Researcher: How does a small helical binder grip a site where greasy side chains lie among polar and charged ones, on strands, loops and a helix? The target is a DUF1795 domain-containing protein from Micrococcales, and the minibinder has 65 residues.

Target: MPSIRYPSTEFPALTGFTVPIPETWQPDPTMGTQFAARPHTPPQGFTPNIIGTVRRAATGALHNQRTELDQRATQLPDYAERGRTETTVDGFPAYHIEYAYRHHGTITIAQMITLVEVSHPHAVDIIQLTATCAGDQTADYWDTFRLMHADLTVQPHG

Starting binder: MEEFLYDIFKNEEDRREFKEAFDRAARYGGRKGVEEVAEYFAKKYNLSEEDIIQIEDYIAVLFPI

Predicted complex (target, then binder):
Amino acid sequence: MPSIRYPSTEFPALTGFTVPIPETWQPDPTMGTQFAARPHTPPQGFTPNIIGTVRRAATGALHNQRTELDQRATQLPDYAERGRTETTVDGFPAYHIEYAYRHHGTITIAQMITLVEVSHPHAVDIIQLTATCAGDQTADYWDTFRLMHADLTVQPHG
Amino acid sequence: MEEFLYDIFKNEEDRREFKEAFDRAARYGGRKGVEEVAEYFAKKYNLSEEDIIQIEDYIAVLFPI
């Protein structure tokens, strides 16, 4: 009397992931994301934020998403890259990139992205952590973004 | 960061429909998926250029890929 089950080792639940946030920040529910946060008392203008998403995709998705990001970057106005790194998060393959671009000709947007690929028997989960601020806010927020991204952890639960 | 939806979708049922479609698309397709939802709803509700730009800005900034 065989059965199949969700979640299970063969068909796990989506990978959990955790980021510490400063005490001066708060959760900010945002459609399309697993979680989001922003400062309790945001600065004038653009509101700095961090969002996290996870989705299940076919094997090879990390490489495909890196390629797509690179292609999109060539289309961003005044794109300026601070750096990119292949790395790991809790032993899983990861990719980290930092850049800025001109949004709608009026504001510079600076973003820090970490992608993590968690492999399962028939698919992968891609975690994406994105921190965003305006270009003139990087002096105030970029170190915080780096700490949050550096402390990202994943929980591959079944 | 969803307050702009009240400007675009005045009807609570329409807002809920959009958010549910957006959440499903993000789960499966990431940025590309939510772009498709935006196009679908822009046509379905005959959204103004200003409203479409607001949705595109949300996607472009919060969903870089």

Modeller: It has to cover nonpolar surface without stranding polar groups. At the start, the binder's first two helices and Y58 gather around the target's T30–G32 loop, while its C-terminal end lies across the target's strands and reaches L69 and R72. All structures and binding changes here are predictions, not measurements.

Researcher: What does R27Q do in the binder's second helix?

Modeller: It gives a predicted gain and is carried forward. R27 only grazes target R55, and glutamine grazes both R55 and L14. Removing a positive charge near a target arginine plausibly eases repulsion.

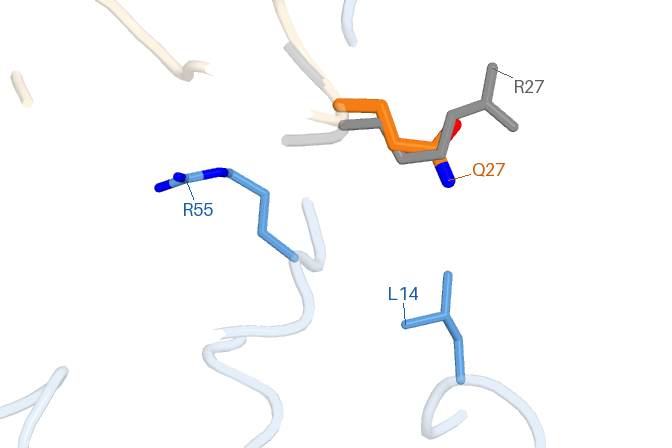
R27Q near target L14 and R55, with the old side chain gray, the new one orange and target residues blue. These views use one predicted model apiece and draw its polar contacts as dashes; only those that persist from model to model count as bonds in the text.

Researcher: And V61I/I65A, at the C-terminal end?

Modeller: The pair is computed to be favorable, and both stay. In helix 4, I61 keeps valine's contacts with target F46 and T132 and its backbone hydrogen bond to Q111, while also reaching H103 and I109. At the terminus, alanine gives up target Q65, E68 and L115 but retains L69. Fuller packing at 61 is an appealing explanation, though neither mutation is isolated.

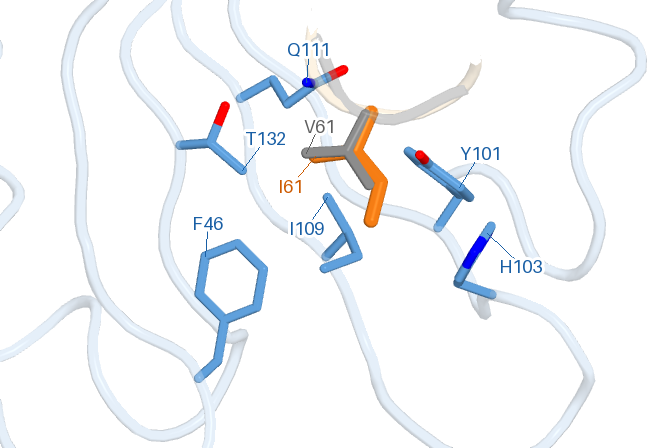
V61I among target F46, H103, I109, Q111 and T132.

Researcher: What about Y58L, also in helix 4?

Modeller: Predicted binding is essentially unchanged, so tyrosine stays. Y58 rests against target T30 and M31 and hydrogen-bonds to the M31 backbone, whereas leucine hardly reaches M31. Binder L62 picks up target T30 and a backbone hydrogen bond to Q128, which may compensate.

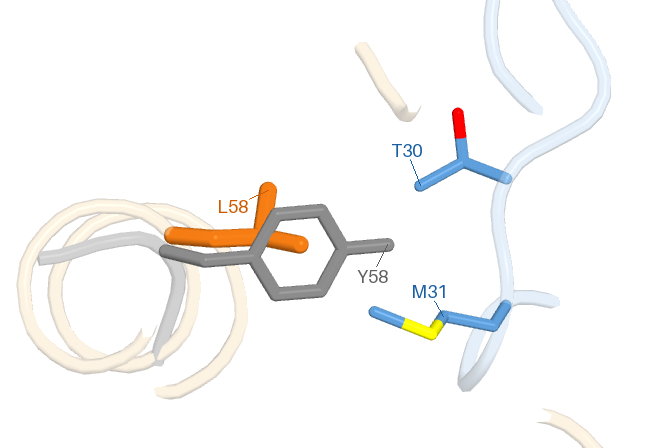
Y58L beside target T30 and M31.

Researcher: How does M1K fare at the N-terminus?

Modeller: It is a predicted loss. Methionine lies against target T30 and N49, and its backbone hydrogen-bonds to D28. Lysine holds no lasting contact, and binder E2 loses its packing on T30. A charged tip probably prefers water to the surface methionine covers.

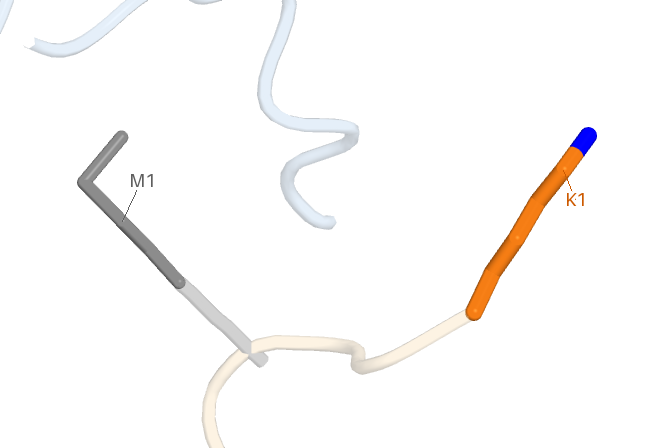
M1K with the old binder overlaid on the new pose, and no target residue near enough to draw.

Researcher: Suppose we combine L5V/A65M?

Modeller: That mutant is computed to be unfavorable against the best design so far. Position 5, in helix 1, still touches target M31, and position 65 still touches L69. The contacts don't explain the loss, and either mutation could be responsible.

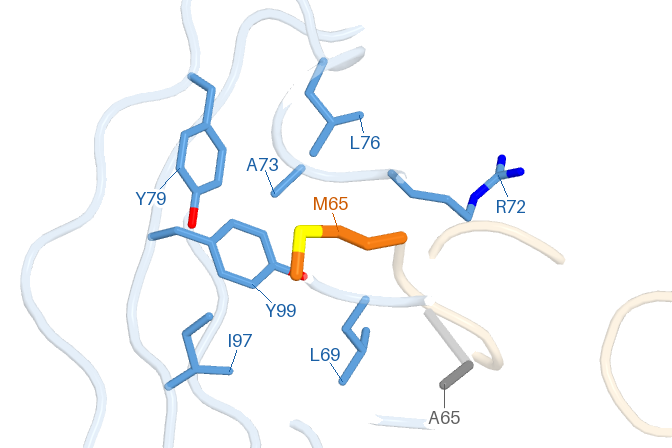
A65M near target L69, R72, L76 and Y99, with the old binder overlaid on the new pose.

Researcher: What happens with I61H?

Modeller: A large predicted loss follows. Histidine hydrogen-bonds to target N49 and keeps T132, but gives up F46, H103, I109 and the backbone bond to Q111. Binder D57 also loses its hydrogen bond to target H103. A flat, polar ring seems a poor substitute for a branched hydrocarbon here, even with a new hydrogen bond.

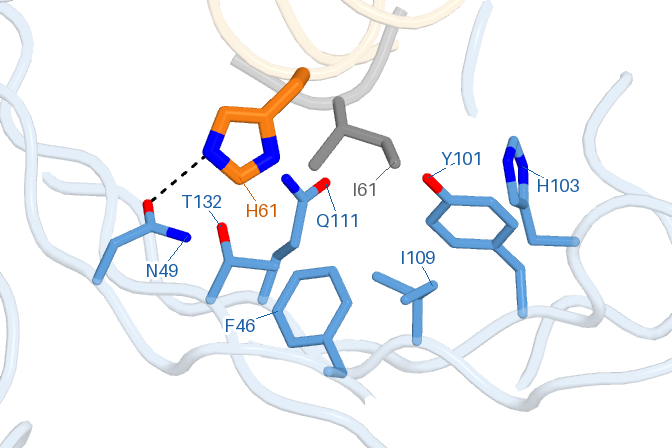
I61H among target F46, N49, H103, I109, Q111 and T132.

Researcher: And D23F in helix 2?

Modeller: It is computed to be strongly unfavorable. Aspartate hydrogen-bonds to the backbone of target G32. Phenylalanine packs against M31 and G32 instead, while binder E2, L5 and F18 stop packing against M31. The ring cannot replace that bond and may crowd the loop out of its seat.

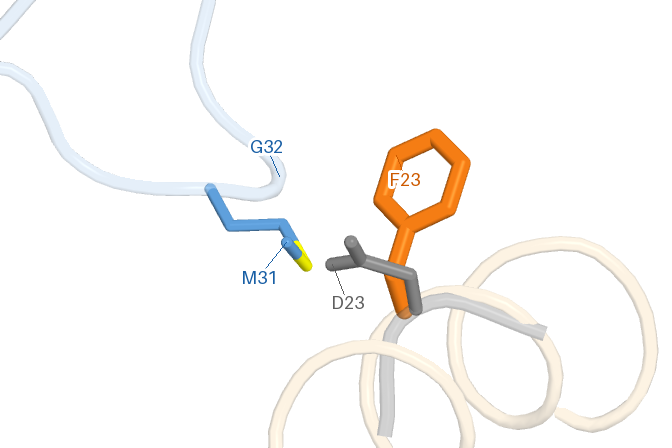
D23F beside target M31 and G32, with the old binder overlaid on the new pose.

Researcher: What comes of E2P/F22T, in helices 1 and 2?

Modeller: The predicted loss is large, and the binder shifts position. Proline still touches target M31 but lacks glutamate's T30 contact and hydrogen bond to the M31 backbone. Threonine loses phenylalanine's hold on M31 and G32, and binder M1 lets go too. Both mutations remove contacts with the same loop, so their shares can't be separated.

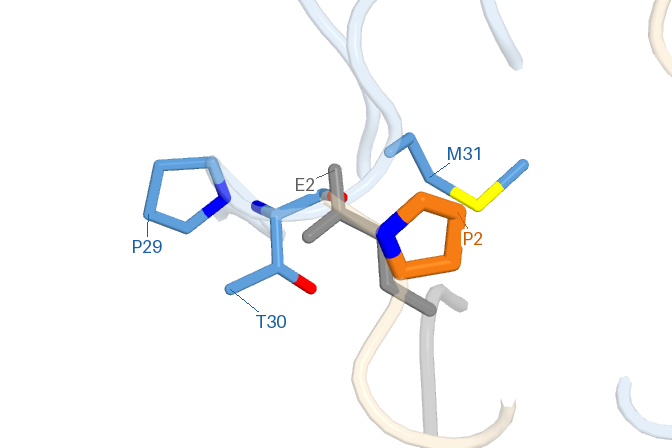
E2P beside target P29, T30 and M31.

Researcher: How about M1K/D57N?

Modeller: This mutant is computed to be highly unfavorable, with a shifted pose. K1 again finds no stable partner. In helix 4, D57 hydrogen-bonds to target H103 and H104, while asparagine keeps only the H103 bond. The loss exceeds that of M1K alone, suggesting that the carboxylate suits these histidines better, at least in this combination.

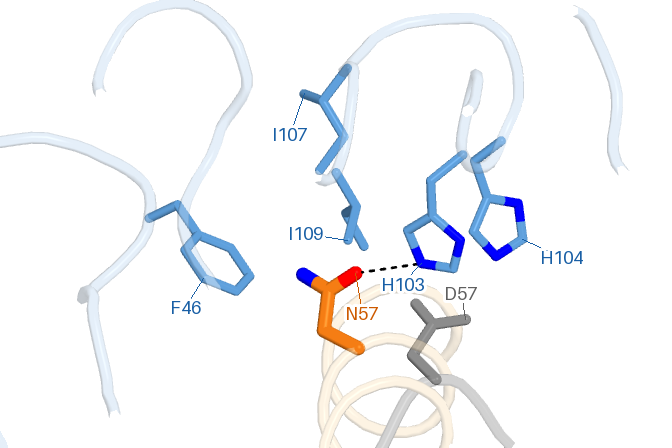
D57N near target F46, H103, H104 and I109.

Researcher: What does L62V do at the end of helix 4?

Modeller: It brings a predicted gain and joins the best design so far. Both residues sit against target I51. With valine, binder M1 also reaches I51, P64 meets target Q128, and binder K32 forms a salt bridge with target E68. The shorter side chain may let its neighbors settle closer.

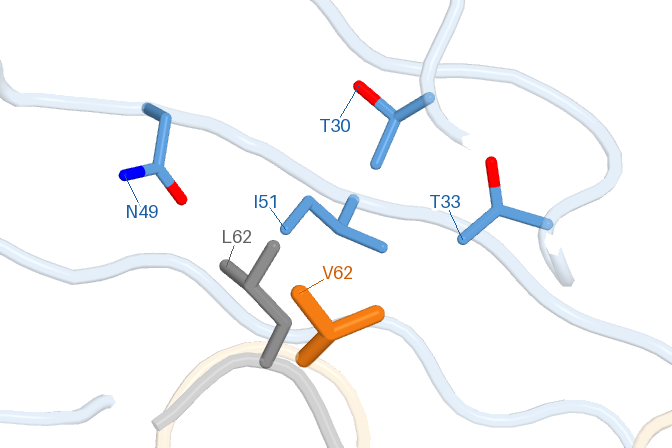
L62V near target T30, T33, N49 and I51.

Researcher: What about D23Y?

Modeller: Tyrosine is computed to be unfavorable. Like phenylalanine, it trades the hydrogen bond to the target's G32 backbone for packing on M31 and G32. Binder M1 gains a backbone bond to target P29 but loses N49 and I51. Both aromatic results suggest that a small hydrogen-bond acceptor suits this spot better than added bulk.

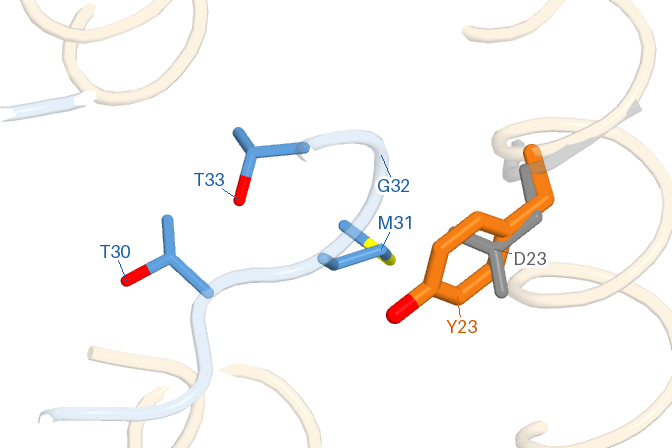
D23Y beside target T30, M31, G32 and T33.

Researcher: And Q27R, in the current background?

Modeller: Restoring arginine is a predicted loss. Glutamine brushes target L14 and R55, whereas arginine brushes R55 and R56. That fits the earlier inference of charge repulsion, even at the interface's fringe.

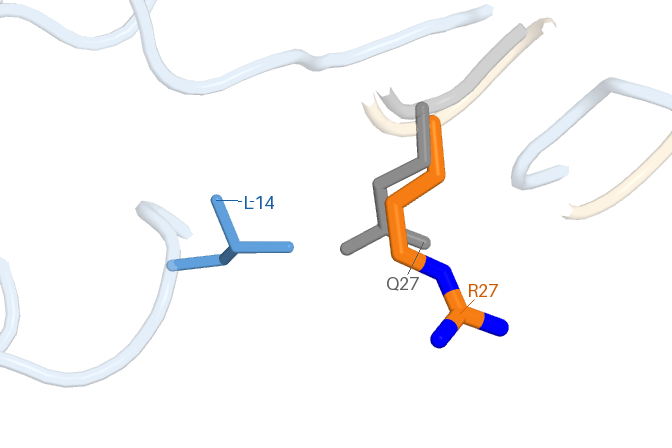
Q27R near target L14.

Researcher: Does I53E in helix 4 change anything?

Modeller: The mutation is computed to be about neutral and isn't kept. Glutamate lies against target H104 just as isoleucine does, so this contact apparently tolerates either a nonpolar or an acidic side chain.

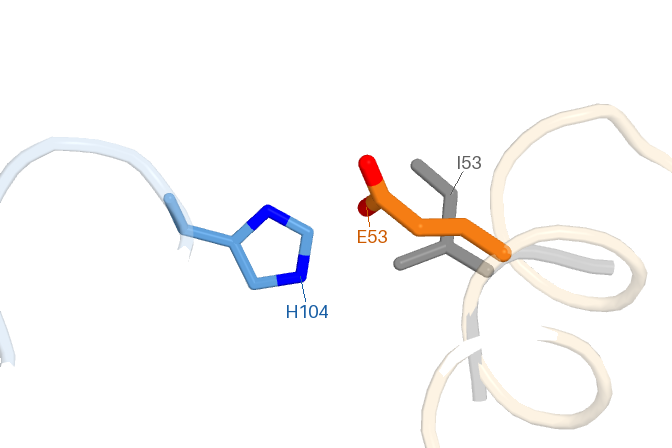
I53E beside target H104.

Researcher: How does M1H compare?

Modeller: It comes out as a predicted loss. Histidine keeps target T30 but loses N49, I51 and the backbone bond to D28. Taken with lysine, this suggests that the position benefits from being both flexible and nonpolar.

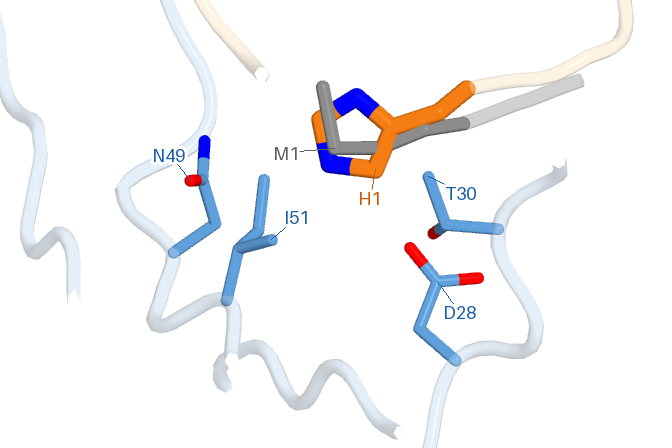
M1H near target D28, T30, N49 and I51.

Researcher: What about E2Q?

Modeller: There is no real predicted change, so glutamate stays. Glutamine stops packing against target M31 but keeps T30 and the hydrogen bond to the M31 backbone. That bond apparently doesn't need a negative charge.

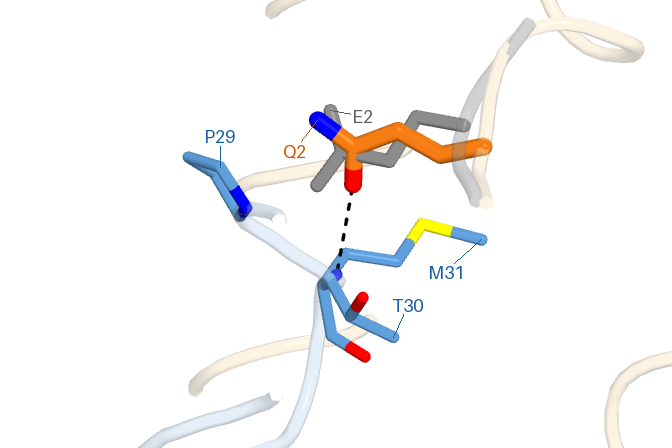
E2Q beside target P29, T30 and M31.

Researcher: And K32R, in helix 3?

Modeller: Predicted binding stays about level, and lysine remains. Arginine makes no persistent target contact, so the salt bridge to E68 disappears at no evident cost. That bridge probably contributes little.

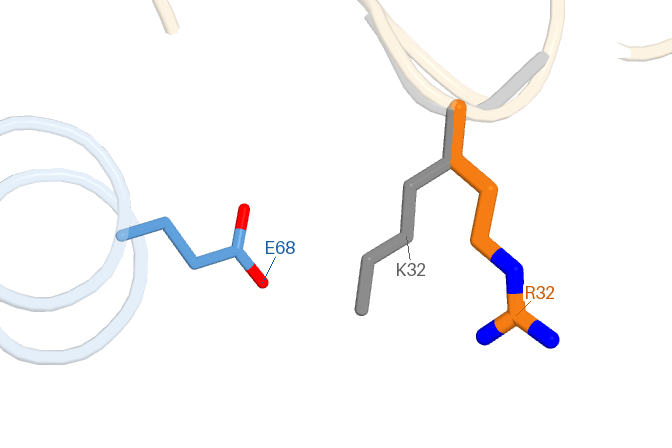
K32R near target E68.

Researcher: Which design comes out best overall?

Modeller: The one carrying R27Q/V61I/L62V/I65A. It shows a large predicted gain over the start, with a confidently modelled interface.

Final binder: MEEFLYDIFKNEEDRREFKEAFDRAAQYGGRKGVEEVAEYFAKKYNLSEEDIIQIEDYIAIVFPA

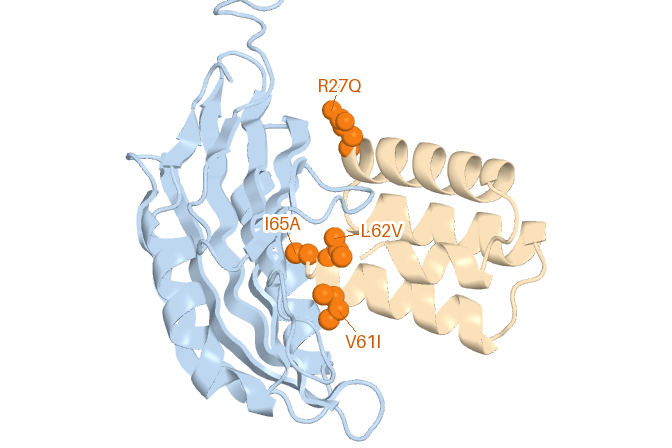
The whole final complex, with the target pale blue, the binder pale orange and side chains that differ from the start as orange spheres.

Researcher: So what does this target want from a binder?

Modeller: The predictions favor enclosing the target's T30–G32 loop, with flexible, nonpolar methionine at binder position 1, aspartate at 23 bonding to the loop's backbone, and glutamate or glutamine at 2. L5 and F22 line that enclosure, though they are only changed alongside other residues. Against the target's strands, the predictions favor branched hydrocarbons: isoleucine at 61 and compact valine at 62. Aspartate at 57 appears to suit the target's histidines, and neutral glutamine suits 27.

Positions 32, 53 and 58 tolerate the substitutions tried. The predictions argue against lysine or histidine at 1, aromatic rings at 23, histidine at 61, and arginine at 27, where it faces the target's own positive charge.